Target, a type II toxin-antitoxin system VapC family toxin from the DPANN group: MKQKYYLDTCIWRDYYENRSDKFRPLGEWALELLNLIIKNKDEILVSELVIKELGTEYSKGRIKDLFEINGVTILFIPTLQQQRFEAIKLSQKRKVHASDALHAVLARDNKAILVSRDNHFLELLDIVDVKKPEDLI

Starting design, an antibody Fv: VH: QVQLVQSGAEVKKPGASVKVSCKASGYTFTKYKIHWVRQAPGQGLEWMGEIRPKSGITNYNEKFKSRVTMTRDTSTSTVYMELSSLRSEDTAVYYCARAPGRINLDLWGQGTTVTVSS VL: DIQMTQSPSSLSASVGDRVTITCRASQGILKFLAWYQQKPGKAPKLLIYSASKLHTGVPSRFSGSGSGTDFTFTISSLQPEDIATYYCQQLFSRPVTFGQGTKLEIK

Predicted starting complex, target first:
Amino acid sequence: MKQKYYLDTCIWRDYYENRSDKFRPLGEWALELLNLIIKNKDEILVSELVIKELGTEYSKGRIKDLFEINGVTILFIPTLQQQRFEAIKLSQKRKVHASDALHAVLARDNKAILVSRDNHFLELLDIVDVKKPEDLI
Amino acid sequence: QVQLVQSGAEVKKPGASVKVSCKASGYTFTKYKIHWVRQAPGQGLEWMGEIRPKSGITNYNEKFKSRVTMTRDTSTSTVYMELSSLRSEDTAVYYCARAPGRINLDLWGQGTTVTVSS
Amino acid sequence: DIQMTQSPSSLSASVGDRVTITCRASQGILKFLAWYQQKPGKAPKLLIYSASKLHTGVPSRFSGSGSGTDFTFTISSLQPEDIATYYCQQLFSRPVTFGQGTKLEIK
Repeated sequence: MKQKYYLDTCIWRDYYENRSDKFRPLGEWALELLNLIIKNKDEILVSELVIKELGTEYSKGRIKDLFEINGVTILFIPTLQQQRFEAIKLSQKRKVHASDALHAVLARDNKAILVSRDNHFLELLDIVDVKKPEDLI
Repeated sequence: QVQLVQSGAEVKKPGASVKVSCKASGYTFTKYKIHWVRQAPGQGLEWMGEIRPKSGITNYNEKFKSRVTMTRDTSTSTVYMELSSLRSEDTAVYYCARAPGRINLDLWGQGTTVTVSS
Repeated sequence: DIQMTQSPSSLSASVGDRVTITCRASQGILKFLAWYQQKPGKAPKLLIYSASKLHTGVPSRFSGSGSGTDFTFTISSLQPEDIATYYCQQLFSRPVTFGQGTKLEIK
């Protein structure tokens, strides 16, 4: 069975800009995960929310270029109104941002690993499997 | 207009340092990385390193890591590349170039000629 | 480090000819390959990015193709103003590397 991965927006930014900090080659790790996904013929899910968040930093042309990855299967998934409602309730109950809750709900409902470094997802581990790129490669 | 404008030509002696500036205009300086690429006379292009203007984080080619420093001033939308302990083989044209991502260098400065001679 | 090898190193062609230059990466770089034109005394100019996408304002006679390790740059009908040196470049991983260049001359 093919594994599905839901990359949050920061992982896409790490990959696209080849980001790093003093100790961590974040962009290289994100790319290694993409290569592993391609090698295993697994799938990447992209939601409307990820596209919206990327749009705060990148033009539509840059976002289009970002998703043109040879050899990877990218599935653009819809967001249902029930998922939006659940994300709002979850956000209030768990004291996390509604966007983080929506990422988690979308990844869960699509049986995907949520790939992220955001510690806010520690509040949502009972809902969704969260991993950093370097923990998967 | 969207451009990168570099400082003027420099003549230096071996052992000295040079600092080249690259001023961005016409776009949001902090949203794009700046790379430095040099070209010795009659030779190809050689990547020296990059800087992310928002954070100041740099990544250098190992060949230059001990001698190169890249900095930026966000208030003037300017990046700087300083190369120390100059040798004659550092004679080259030095370019700054903008990267919208890991795809290309879509905007180049006009180049700065640095001549190292005794 | 990813080495980029261009072929040929130089070539001469007539106006109107189809010109092809190849670039090989020492390991897979997906589509993270760009082509630049450099005229004497000038900075390089981006022509093609993501292996096959034309940069804004670049004439349609220029094209690129390929993925992985093998890439091709084509000028469909050579014009006199296309005299230049052409470089491929990967921005897939650090260090960023360029091909050695292809000097194109008109017969």

The site is largely helical. Target Tyr15, Tyr16, Leu31, Ile38 and Leu66 offer nonpolar surface, and a loop contributes Asn18, Arg19 and Ser20. The target also presents Arg62 and many acidic side chains, including Glu17, Glu28, Glu32, Asp65 and Glu68. Residues are numbered sequentially along each chain, without an antibody numbering scheme.

Each step modifies the incumbent, the best design so far. All structures and binding effects here are predicted by computation, and none was measured in a laboratory.

## Step 1: heavy-chain P100Y

Heavy-chain P100Y is predicted to be severely damaging. In the starting design, this CDR-H3 proline rests against target Arg62, while its backbone hydrogen-bonds to target Tyr16 and Arg62. The variant cannot be placed reliably on the target, so its contacts are unknown. Proline is compact and restricts the backbone, and a bulky tyrosine may disturb the loop shape those bonds require. Pro100 stays.

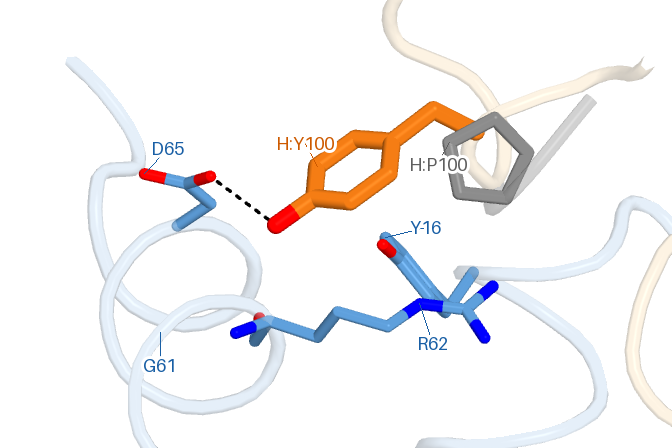
Heavy-chain P100Y, with the old side chain in gray, the new one in orange, and target Tyr16, Gly61, Arg62 and Asp65 in blue. Throughout, dashed lines are the polar contacts of just the one model drawn; the description keeps to bonds found in a majority of the models.

## Step 2: heavy-chain Y32F + I57L

With heavy-chain Y32F + I57L, the design ranks lower and is set aside. Tyr32 in CDR-H1 packs against target Arg62, whereas phenylalanine only grazes it. Ile57 in CDR-H2 brushes target Ser20 and Asp21, and leucine keeps no consistent contact. Heavy-chain Pro100 also loses its hydrogen bond to target Arg62, and light-chain Leu30 its packing on target Ile38. A looser hold on Arg62 could explain the drop, but the two substitutions cannot be separated.

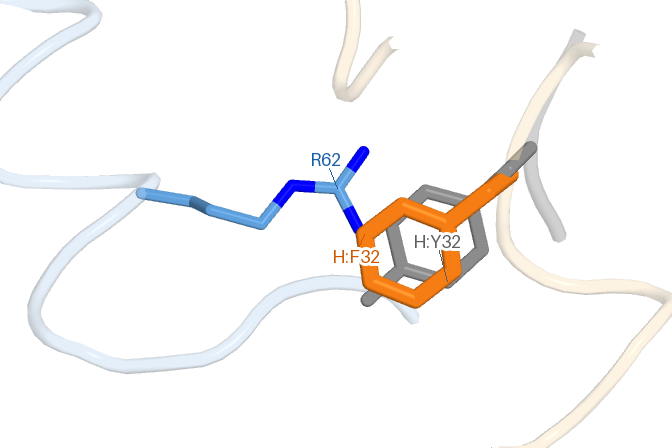
Heavy-chain Y32F beside target Arg62.

## Step 3: light-chain Y49F

Light-chain Y49F ranks far lower than the incumbent. This framework tyrosine lies against target Asp65, and the variant yields no trustworthy arrangement of the complex. Only a hydroxyl is removed, which suggests that the target carboxylate needs a polar partner here. The tyrosine is retained.

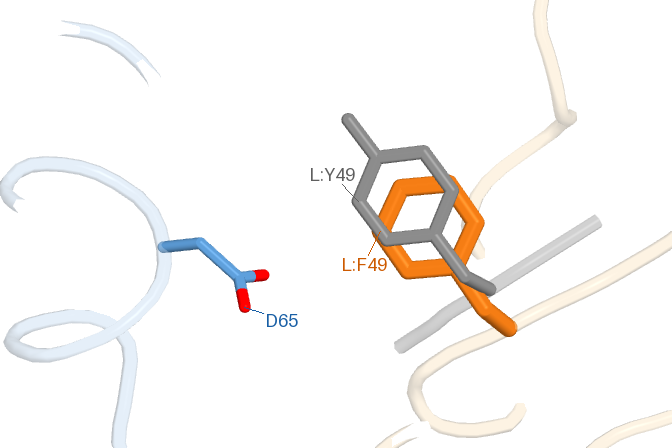
Light-chain Y49F beside target Asp65.

## Step 4: heavy-chain Y32I

Heavy-chain Y32I is predicted to be highly damaging, and the starting design remains the incumbent. The substitution removes the ring that meets target Arg62, and the resulting complex is too uncertain to read. A flat tyrosine offers arginine a broad surface, which the shorter, branched isoleucine probably cannot reproduce.

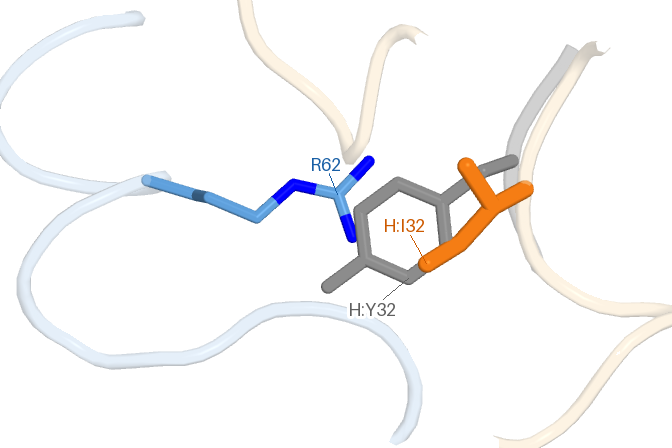
Heavy-chain Y32I near target Arg62, with the variant laid onto the earlier design's pose.

## Step 5: heavy-chain I57V

Heavy-chain I57V ranks higher and becomes the incumbent. Isoleucine makes glancing contact with target Ser20 and Asp21; valine, one carbon smaller, touches only Ser20, and lightly. Light-chain Leu30 also stops packing on target Ile38. These contacts do not explain the gain.

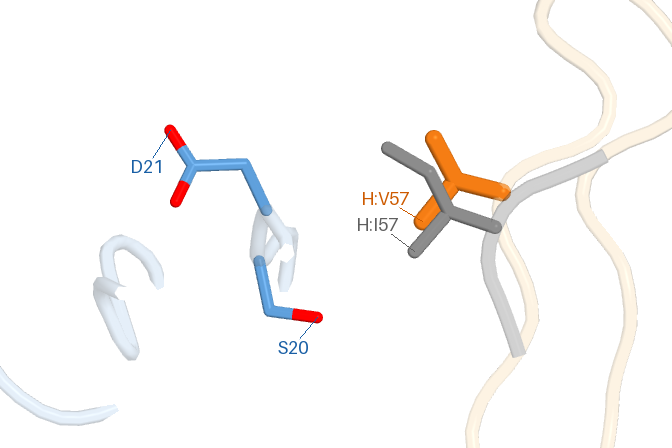
Heavy-chain I57V with target Ser20 and Asp21.

## Step 6: light-chain S93R

Light-chain S93R is predicted to be advantageous and is carried forward. The CDR-L3 serine scarcely reaches target Asn18 and Glu28, but arginine forms salt bridges with target Glu28 and Glu32. Four residues apart, these glutamates share a helix face, where one long, positive side chain can reach both. That pairing likely accounts for the gain, even though heavy-chain Arg102 loses its packing on target Tyr16.

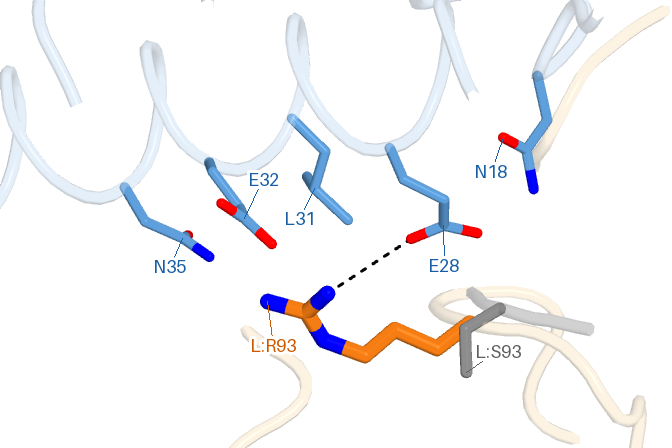
Light-chain S93R among target Asn18, Glu28, Leu31, Glu32 and Asn35.

## Step 7: light-chain K53R

Light-chain K53R ranks about level with the incumbent, so lysine stays. In the incumbent, this CDR-L2 residue packs against target Glu68 and forms a salt bridge with it. Arginine keeps both interactions and adds a bridge to target Asp65, but also approaches the positive target Lys64. The added attraction and repulsion may roughly cancel.

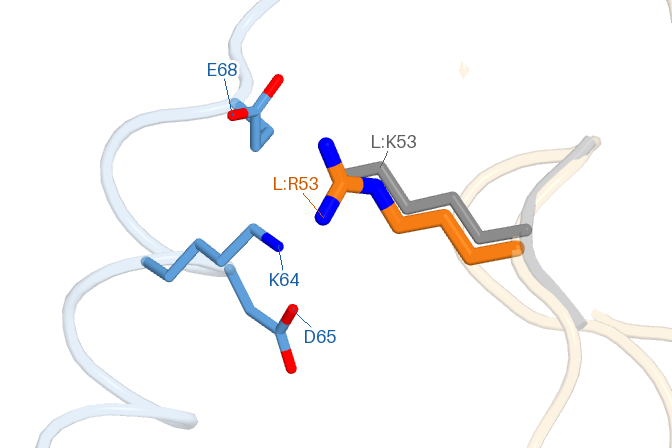
Light-chain K53R with target Lys64, Asp65 and Glu68.

## Step 8: light-chain Y49R

Light-chain Y49R is predicted to be tolerated, with no clear gain, and is not adopted. In the current incumbent, Tyr49 both packs on target Asp65 and hydrogen-bonds to it. Arginine replaces these contacts with a salt bridge. Tyrosine and arginine can each donate a hydrogen bond to a carboxylate, while the phenylalanine of step 3 cannot, so a donor seems to matter more here than a ring.

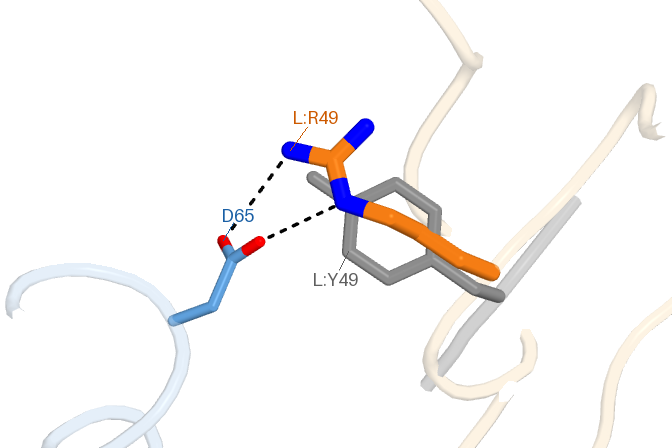
Light-chain Y49R next to target Asp65.

## Step 9: heavy-chain I103F + light-chain F32L

Together, heavy-chain I103F + light-chain F32L rank higher, and both enter the incumbent. In CDR-H3, Ile103 packs only on target Asp65, whereas phenylalanine spreads across target Tyr15, Tyr16, Asp65 and Leu66. In CDR-L1, the leucine merely skims target Tyr15, against which the old ring packed. Heavy-chain Arg102 also regains its packing on target Tyr16.

In effect, an aromatic ring moves from one antibody chain to the other. Broader coverage of the nonpolar patch is a plausible reason for the gain, and the smaller leucine may make room for it, but neither substitution is tested alone.

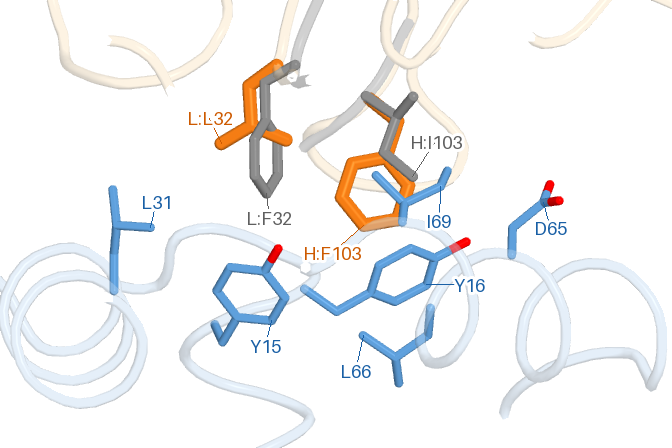
Heavy-chain I103F + light-chain F32L with target Tyr15, Tyr16, Leu31, Asp65, Leu66 and Ile69.

## Step 10: heavy-chain Y32R + G101D

Heavy-chain Y32R + G101D ranks far lower and is discarded. At position 32, packing on target Arg62 gives way to two positive charges close together. In CDR-H3, Gly101 hardly meets target Tyr16, while aspartate packs on it and forms a hydrogen bond. Light-chain Arg94 gains a backbone hydrogen bond to target Glu28.

Against these gains, heavy-chain Lys31 loses its backbone hydrogen bond to target Arg62, and heavy-chain Pro100 loses both its packing there and its bond to target Tyr16. Disruption around Arg62 probably outweighs the new contacts, though either substitution could contribute.

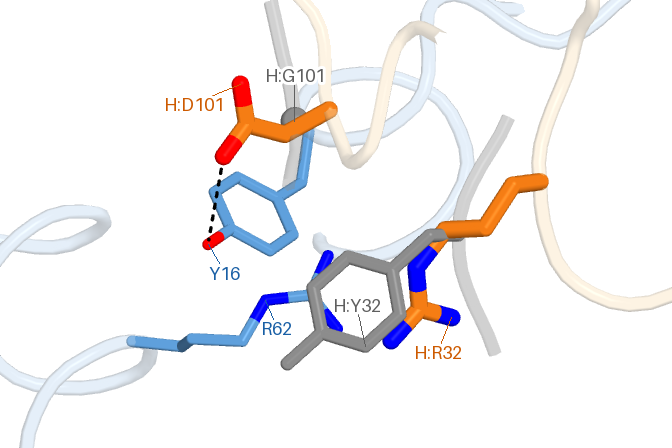
Heavy-chain Y32R + G101D with target Tyr16 and Arg62.

## Step 11: heavy-chain R52L + light-chain L32P

The pair heavy-chain R52L + light-chain L32P is predicted to be strongly damaging, and neither is kept. Arg52 in CDR-H2 forms a salt bridge with target Glu17, despite lying near the positive target Arg19. Leucine has no lasting contact with the target, and the light-chain proline gives up the faint touch on target Tyr15.

Heavy-chain Lys33 gains a hydrogen bond to the backbone of target Asn18, and light-chain Arg93 now packs on target Leu31, but these do not compensate. The cause could be the lost bridge, a CDR-L1 distorted by proline, or both.

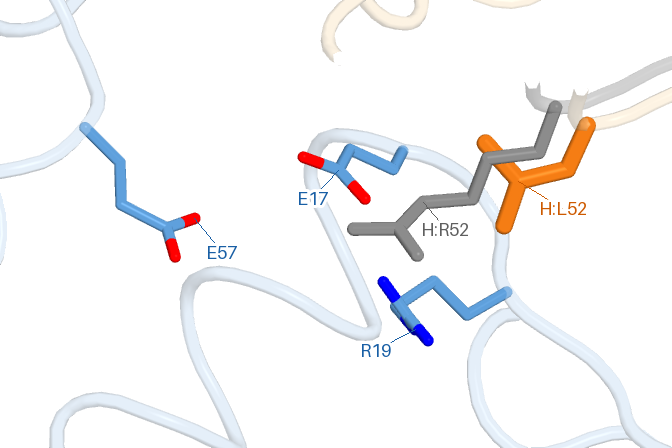
Heavy-chain R52L with target Glu17, Arg19 and Glu57.

## Step 12: heavy-chain Y32M + light-chain L30T

Heavy-chain Y32M + light-chain L30T ranks lower, leaving the incumbent in place. Methionine still packs against target Arg62, as tyrosine does. In CDR-L1, Leu30 lightly touches target Leu31 and Asn35, and threonine keeps only the marginal contact with Asn35. Such small differences do not clearly explain the result. A flexible methionine may be an imperfect replacement for a ring, but the threonine could also be responsible.

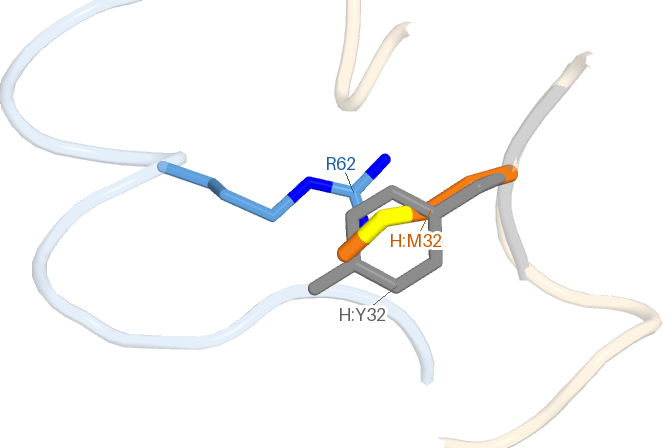
Heavy-chain Y32M beside target Arg62.

## Step 13: light-chain K31N

Light-chain K31N leaves the ranking essentially unchanged, and the incumbent stands. This CDR-L1 lysine has no persistent target contact in the incumbent, whereas asparagine settles against target Asn70. Meanwhile, heavy-chain Arg102 loses its packing on target Tyr16, so one contact may offset the other.

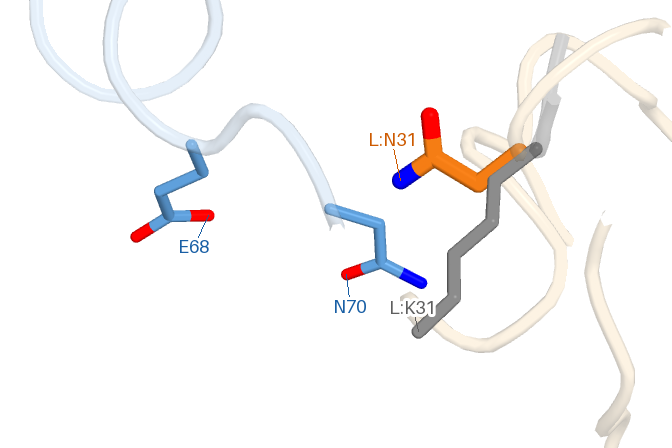
Light-chain K31N with target Glu68 and Asn70.

## Step 14: light-chain K31N + F92Y

Light-chain K31N + F92Y is predicted to be advantageous, and both substitutions are adopted. Asn31 again meets target Asn70, and heavy-chain Arg102 again gives up its packing on target Tyr16. In CDR-L3, Tyr92 preserves the phenylalanine's contact with target Leu31 and adds a hydrogen bond to target Asn35.

Because K31N alone is neutral against the same incumbent, the gain points to F92Y, at least alongside Asn31. The likely reason is that the hydroxyl finds a polar partner while the ring keeps its nonpolar one.

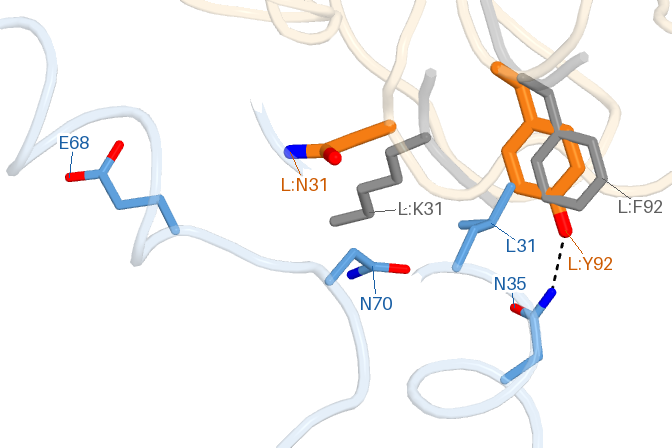
Light-chain K31N + F92Y with target Leu31, Asn35, Glu68 and Asn70.

## The resulting design and what the target favors

The best design overall comes from step 14. It carries heavy-chain I57V + I103F and light-chain K31N + F32L + F92Y + S93R. It ranks far higher than the start, and its interface is predicted with confidence.

Final design: VH: QVQLVQSGAEVKKPGASVKVSCKASGYTFTKYKIHWVRQAPGQGLEWMGEIRPKSGVTNYNEKFKSRVTMTRDTSTSTVYMELSSLRSEDTAVYYCARAPGRFNLDLWGQGTTVTVSS VL: DIQMTQSPSSLSASVGDRVTITCRASQGILNLLAWYQQKPGKAPKLLIYSASKLHTGVPSRFSGSGSGTDFTFTISSLQPEDIATYYCQQLYRRPVTFGQGTKLEIK

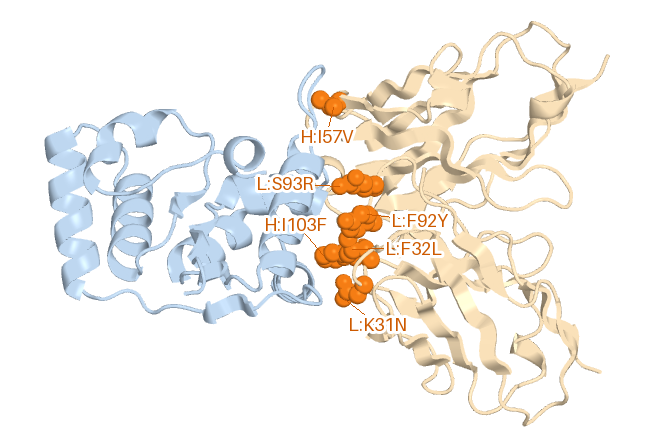
The whole final complex, with the target in pale blue, the binder in pale orange, and the side chains that differ from the start as orange spheres.

The predictions favor an interface built around CDR-H3. Heavy-chain Pro100 supplies backbone hydrogen bonds to target Tyr16 and Arg62, and heavy-chain Arg102, never varied, engages target Tyr15, Tyr16, Asn18 and Leu31. A phenylalanine at heavy-chain 103, favored together with leucine at light-chain 32, covers target Tyr16, Asp65 and Leu66. Tyrosine at heavy-chain 32 is the preferred partner for target Arg62, and valine is favored at heavy-chain 57 for reasons the contacts leave open.

Around that core, the predictions favor positive or hydrogen-bonding side chains facing the target's acids: light-chain Arg93 at target Glu32, heavy-chain Arg52 at target Glu17, lysine or arginine at light-chain 53 for target Glu68, and tyrosine or arginine at light-chain 49 for target Asp65. At light-chain 92, a ring bearing a hydroxyl serves both target Leu31 and Asn35.

The clearest predicted liabilities are tyrosine at heavy-chain 100, isoleucine at heavy-chain 32, and loss of the donor at light-chain 49. Paired substitutions also suggest, less directly, avoiding a positive charge beside target Arg62, loss of the bridge to target Glu17, and proline at light-chain 32.